Researcher: The target is a calcium-binding protein from Echinococcus.

Target sequence: MHIYHRIERALSTLLSTTNMPSAVEAFLQSVDKDGSGTIDTKELLAALGESGLDEKLVQEFINEHDKDHDGQLNLKELKDFLASCGCL

Starting minibinder sequence: SVKVEMIKLFISAMIKLKDLKRLVKEGKSSKKELRRKARNVRRVFEKMMRATGVNSYDSLLRAAGILFGGKMERNVRKMIEEHEEIAKMLN

Modelled complex:
């Protein structure tokens, strides 16, 4: 138990200095749970977790940024949007 | 984390406020329905205040600037101002 904790702390410190995800990357990872690189309305709605947020409105947000018109949003497009808003 | 929660709340507020603004411009919604949607936008701003541990819009804007930078602070300020204009018109 003790040596295991020391190893875990050392690894955590090393990872935090070399490969720590930004808040934007952490959010994107939470939305794209299956690693597909795209998100649909239900995934984004679930990730936002906001009660009373209309699924139709979330679909309209996705459609507004969905250049392929396949009903899904590319994670790069969402990241670019967040960057334009100053979240990066 | 606080930053991740703020990103979620920012997207949520933007989506809800855009819908409210569209409905106001269309002029076909009842005042009761518009007030309900305005309250829903206000509740997201209140969640932002809780997430950052502040109790005023001025403190929230300062917190957003500290967490993300001036661009995010200006975007949150714009949303609050637009919402306040609509809320005043509905009273």
């Amino acid at each position: 138990m003790h040596i295991y904790h020391r190893i875990e702390r050392a690894l955590s410190t090393l990872l935090s200095t070399t490969n720590m995800p930004s808040a934007v990357e952490a959010f994107l990872q939470s939305v794209d749970k299956d690693g597909s690189g795209t998100i649909d309305t239900k995934e984004l709605l679930a990730a936002l977790g906001e009660s009373g947020l209309d699924e139709k409105l979330v679909q309209e947000f996705i459609n507004e940024h969905d250049k392929d018109h396949d009903g899904q949003l590319n994670l790069k497009e969402l990241k670019d949007f967040l960057a334009s808003c100053g979240c990066l | 984390s606080v930053k991740v929660e703020m990103i979620k709340l920012f997207i949520s507020a933007m989506i809800k406020l855009k819908d409210l603004k569209r409905l106001v411009k269309e002029g076909k919604s009842s005042k009761k329905e518009l007030r309900r949607k305005a309250r829903n936008v206000r509740r997201v701003f209140e969640k932002m205040m809780r997430a950052t541990g502040v109790n005023s819009y001025d403190s929230l804007l300062r917190a957003a600037g500290i967490l993300f930078g001036g661009k995010m602070e200006r975007n949150v300020r714009k949303m609050i101002e637009e919402h306040e204009e609509i809320a005043k018109m509905l009273n």

Modeller: All structures and binding effects here are computed predictions, with no experimental measurement behind them.

Researcher: The first round pairs I7F with K71S. Binder I7 packs against target A23, V24, F27, L82 and C87, while binder K71 lies along target S84, C85 and G86, hydrogen-bonding to the S84 backbone. Stronger binder, weaker binder or no change?

Modeller: A far weaker binder is predicted. F7 keeps only target V24 and F27, and S71 only G86. Target C87 meets binder F10 and loses binder F68. The ring may fit poorly, and serine may be too short for the hydrogen bond, but their effects cannot be separated.

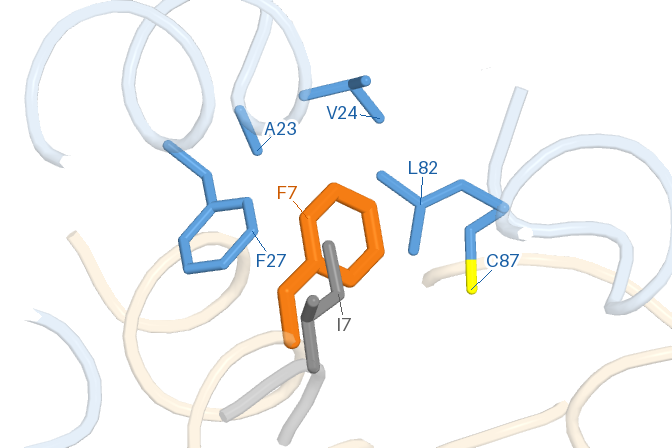
I7F beside target A23, V24, F27, L82 and C87, with the old side chain gray, the new one orange and target residues blue. Only one of the repeated predictions is pictured each time, with dashes for its possible hydrogen bonds; some don't hold up in repeat predictions, and the text doesn't count them.

Researcher: Back on the starting baseline, binder V44 grazes target E50, and K71 lies along target S84 to G86. Would V44H with K71Y tighten or loosen the grip?

Modeller: Loosen it, by prediction. H44 rests against target E50, which loses its packing with binder S12 and K16. Y71 only brushes target C85 and G86, without the hydrogen bond. Either disturbance could be responsible.

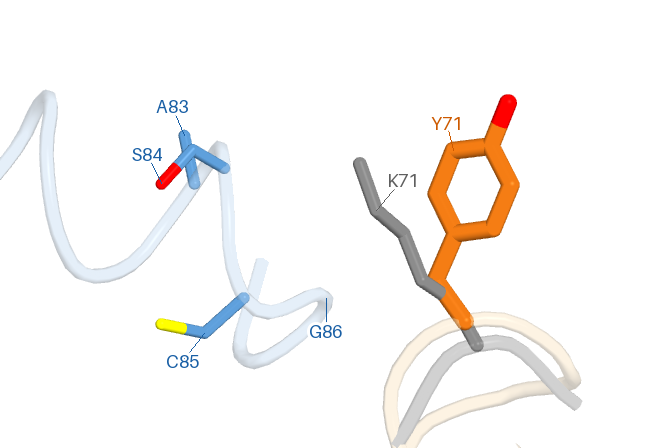
K71Y with target A83, S84, C85 and G86.

Researcher: Binder L9, on helix 1, hardly reaches target E50. Does L9F tend to improve or spoil binding?

Modeller: It seems to do neither in the predictions, so L9 stays. F9 remains at the fringe of target E50, probably leaving the ring little to cover. Binder K8 gains a hydrogen bond to the target's A47 backbone, without evident benefit.

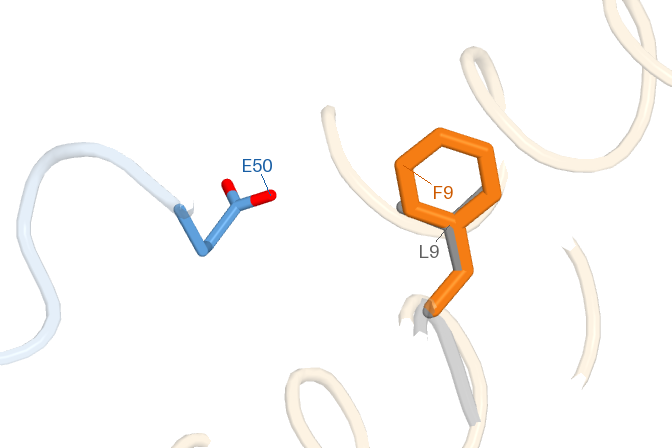
L9F with target E50.

Researcher: On the same helix, binder I15 sits against target L53, L57 and F61. Does the I15S variant hold on as well as before?

Modeller: No, it is predicted to hold on far less well. The variant has no reliable modelled placement, so its contacts are uncertain. A small, polar serine plausibly cannot replace isoleucine's cover of this hydrophobic patch.

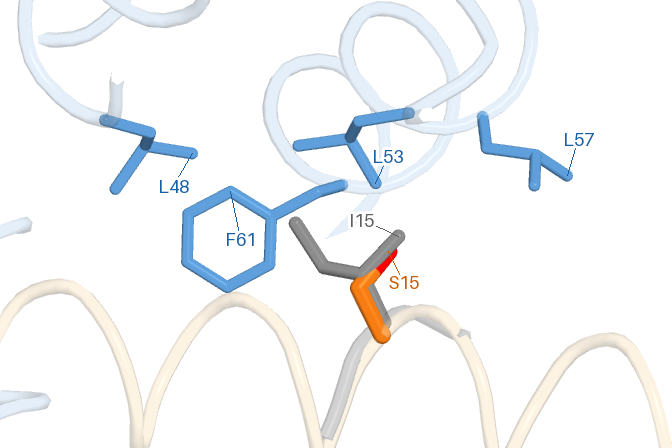
I15S laid onto the earlier design's pose, with target L48, L53, L57 and F61.

Researcher: Binder M72, on helix 4, touches target C87. Suppose M72F were present. Would this become a poorer binder?

Modeller: No, a better one is predicted, and it becomes the baseline. F72 covers target G86 as well as C87, although binder K71 stops packing against target C85. Broader coverage of this loop may explain the gain, since glycine leaves its backbone accessible.

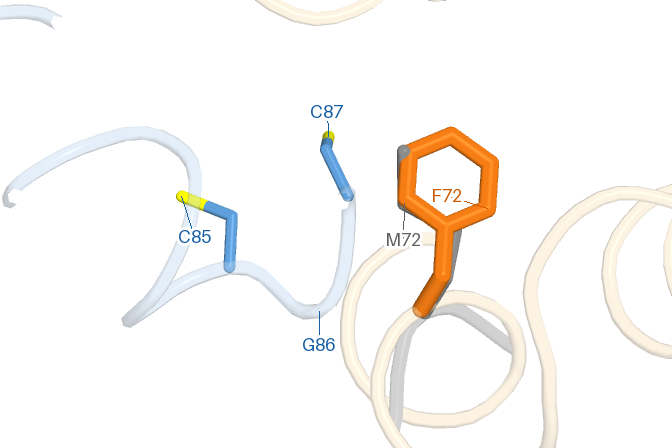
M72F with target C85, G86 and C87.

Researcher: With F72 in place, the next round combines S12T and I15A. Binder S12 touches target E50, and I15 covers target L53, L57 and F61. Is that stronger, weaker or unchanged?

Modeller: Weaker, as computed. T12 and A15 each pack against only target L53. Binder K16 loses its packing and salt bridge with target E50 but hydrogen-bonds to the G52 backbone, and binder R22 sits near the like-charged target K56. Lost hydrophobic bulk at position 15 would fit the serine result, though this pair does not isolate it.

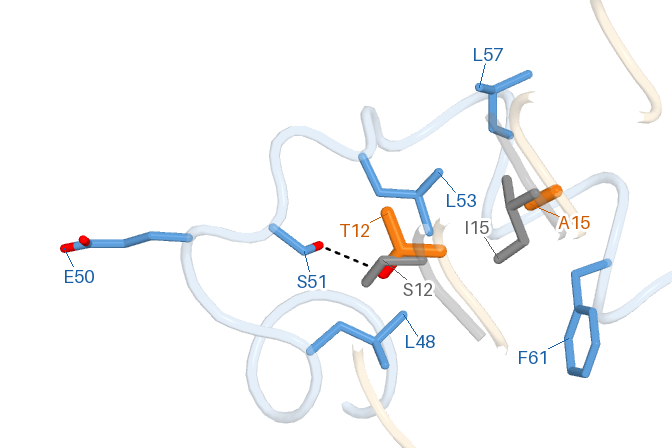
I15A and S12T with target L48, E50, S51, L53, L57 and F61.

Researcher: Binder D19, further along helix 1, leans on target L57. Would D19N tighten or loosen the grip?

Modeller: Likely neither, by prediction, so it is not kept. The similarly sized N19 still meets target L57, suggesting that the negative charge matters little here.

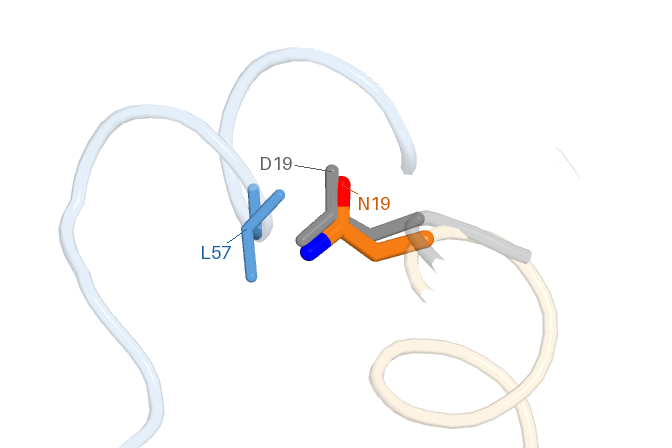
D19N with target L57.

Researcher: Binder I7 nestles among target A23, V24, F27, L82 and C87, and K8 lies against target F27 and A47. Does I7V with K8M tend to improve or spoil binding?

Modeller: It tends to spoil predicted binding. V7 loses target A23 and F27, while M8 keeps F27 and trades A47 for L48. Binder I11 also loses target F27, though binder K71 regains target C85. Poorer packing around that target ring is a plausible cause, and either substitution could contribute.

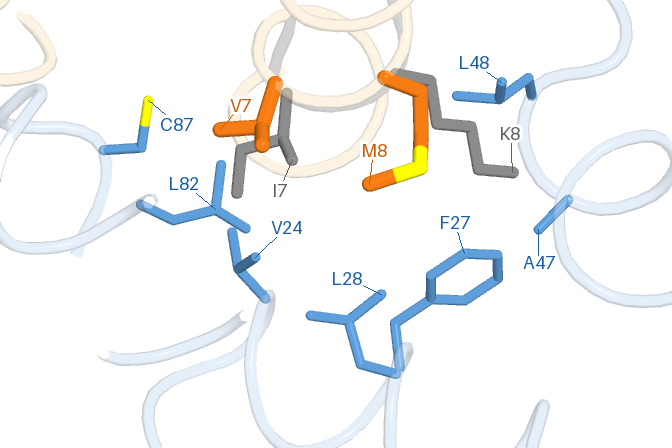
I7V and K8M with target V24, F27, A47, L48, L82 and C87.

Researcher: D19N returns alongside S29A. Binder D19 touches target L57, while S29 sits in a binder loop without lasting target contact. Does this variant hold on as well as the baseline?

Modeller: Yes, about as well in the predictions, and neither substitution is retained. N19 keeps target L57, and A29 stays out of the interface, which probably explains the indifference.

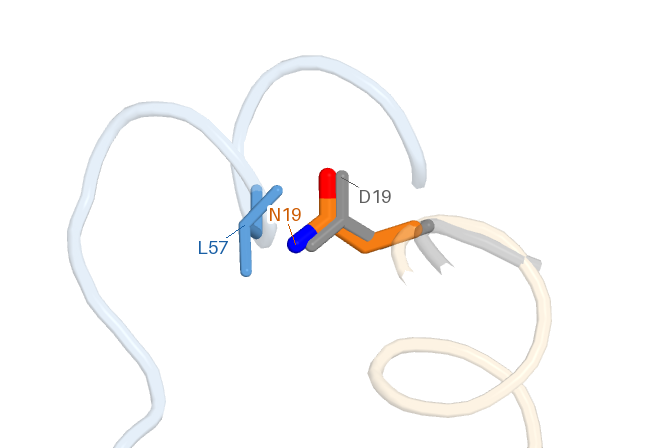
D19N with target L57.

Researcher: Binder K32, on helix 2, has no consistent partner on the target. With K32R, would the binder be poorer?

Modeller: No, it is expected to be about as good, and the baseline stands. R32 keeps the positive charge and finds no partner either, so the target presumably meets the same surface.

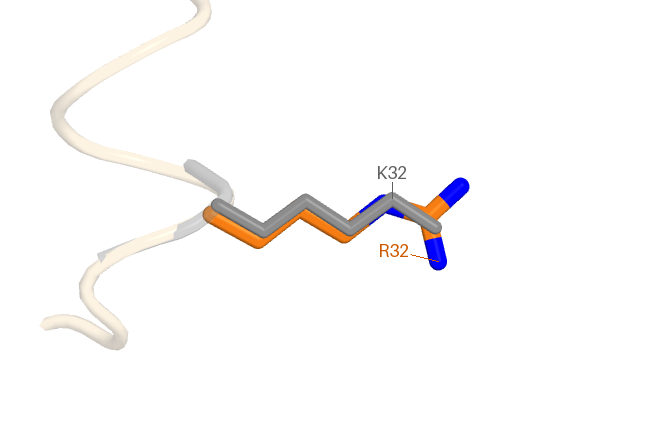
K32R, with no target residue close enough to draw.

Researcher: Binder V4, early in helix 1, contacts target A23 and F27. Where does V4I belong: stronger, weaker or no change?

Modeller: No change is predicted, so V4 stays. I4 keeps target A23 and exchanges F27 for A26. The extra carbon seems to shift the packing without improving it.

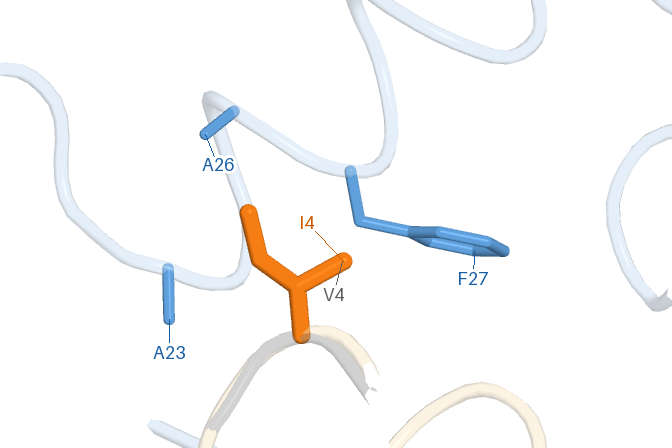
V4I with target A23, A26 and F27.

Researcher: Would D19F, replacing the binder aspartate that rests on target L57, tighten or loosen the grip?

Modeller: Probably neither, as modelled, and it is set aside. F19 still touches target L57, and binder K8 picks up target L48. Acid, amide and aromatic ring all fare alike, suggesting a tolerant edge position.

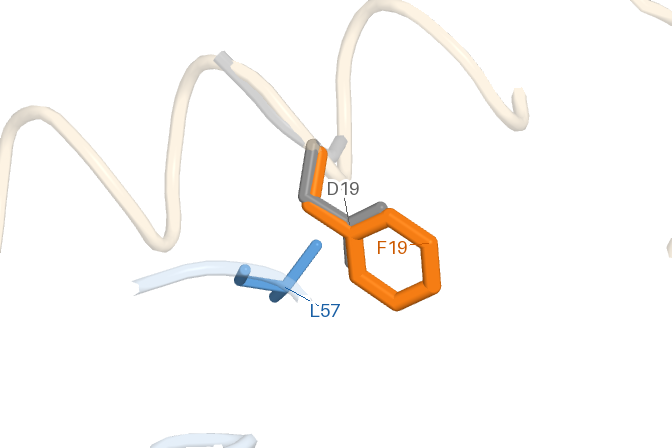
D19F with target L57.

Researcher: Binder V41, on helix 2, makes no sustained contact with the target. Does V41I tend to help or harm binding?

Modeller: The predictions suggest neither, so V41 remains. I41 also stays clear of the target, likely leaving its added bulk irrelevant. Binder K16 loses its packing against target E50 at no apparent cost.

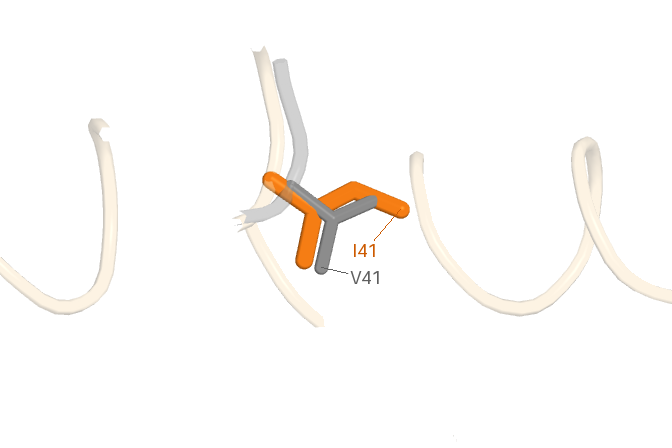
V41I, with no target residue near enough to show.

Researcher: Binder V44 only skims target E50. Does the V44L variant still hold on as well?

Modeller: Yes, its computed hold is about the same, and the baseline is unchanged. L44 settles against target E50, while binder K16 loses both its packing and its salt bridge there. These changes may offset each other, or that bridge may be worth little.

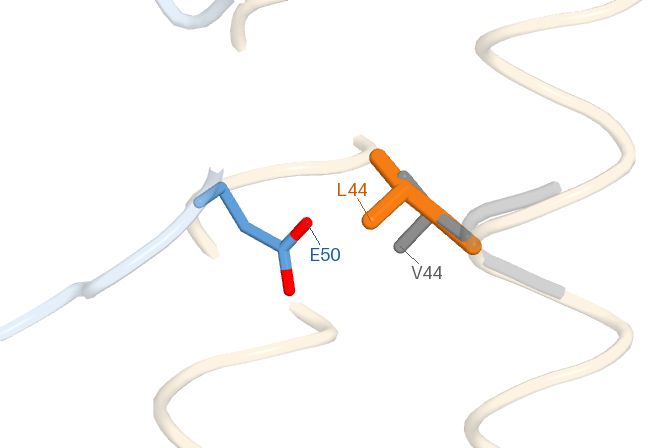
V44L with target E50.

Researcher: Binder F72 covers target G86 and C87. Suppose it becomes leucine, F72L. Is that a poorer binder?

Modeller: No, about as good by prediction, though F72 is kept. L72 holds target G86 without C87, and binder K71 regains target C85. A ring therefore seems unnecessary. Phenylalanine and leucine both reach target G86, which may be their advantage over methionine.

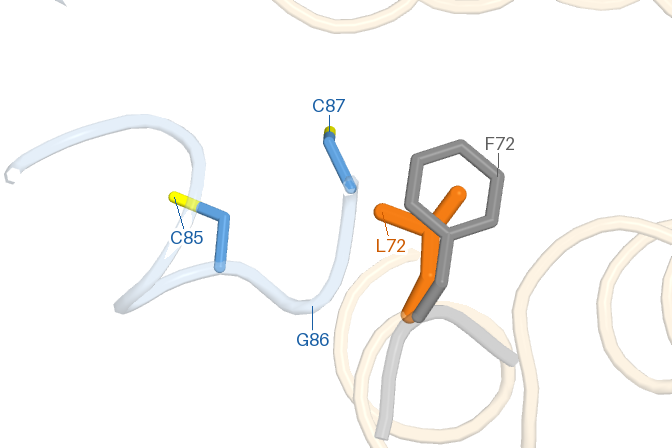
F72L with target C85, G86 and C87.

Researcher: Binder K3 touches target A23. Binder K16 lies against target E50, G52 and L53, with a salt bridge to E50 and a hydrogen bond to the S51 backbone. Is K3E with K16L stronger, weaker or no different?

Modeller: Stronger, by prediction, and both enter the baseline. E3 still touches target A23, and L16 keeps target G52 and L53 while giving up both polar links. Binder K71 shifts its packing from target S84 to C85. Leucine may suit the nonpolar surface at target L53, but the charge reversal at binder position 3 could also matter, and neither appears alone.

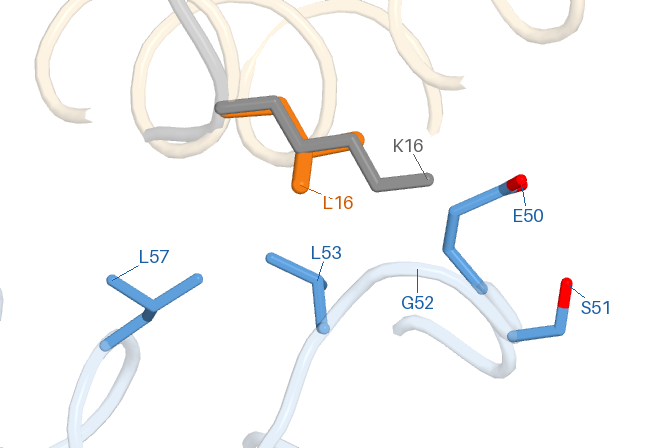
K16L with target E50, S51, G52, L53 and L57.

Researcher: Which design is best overall?

Modeller: The one carrying K3E, K16L and M72F. It is predicted to bind far better than the start, with a confidently modelled interface.

Final sequence: SVEVEMIKLFISAMILLKDLKRLVKEGKSSKKELRRKARNVRRVFEKMMRATGVNSYDSLLRAAGILFGGKFERNVRKMIEEHEEIAKMLN

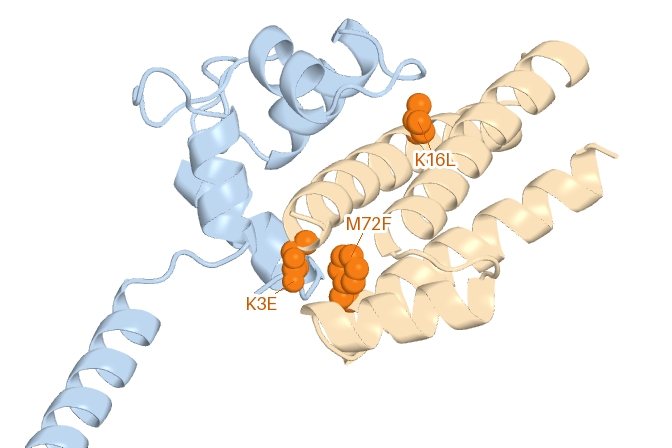
The whole final complex, with the target pale blue, the binder pale orange and side chains that differ from the start as orange spheres.

Researcher: What does this target want from a binder?

Modeller: The predictions favor a hydrophobic face on helix 1. Binder I7 covers target A23, V24, F27 and L82, and binder I15 covers target L53, L57 and F61. Binder F10, I11 and M14 complete that face, while binder K18 and K47 form salt bridges with target E64 and E50, though no substitution tests these positions.

On helix 4, they favor phenylalanine or leucine at 72 against target G86, beside a K71 that hydrogen-bonds to the target's S84 backbone. Binder E3 and L16 are favored as a pair. Binder positions 4, 9, 19, 29, 32 and 41 tolerate the substitutions tried, as 44 does leucine, without gain.

The clearest thing to avoid is a small, polar residue at binder position 15. Resizing I7 or replacing K71 also looks unfavorable, although that evidence comes only from paired substitutions. The predictions favor keeping both isoleucines and that lysine.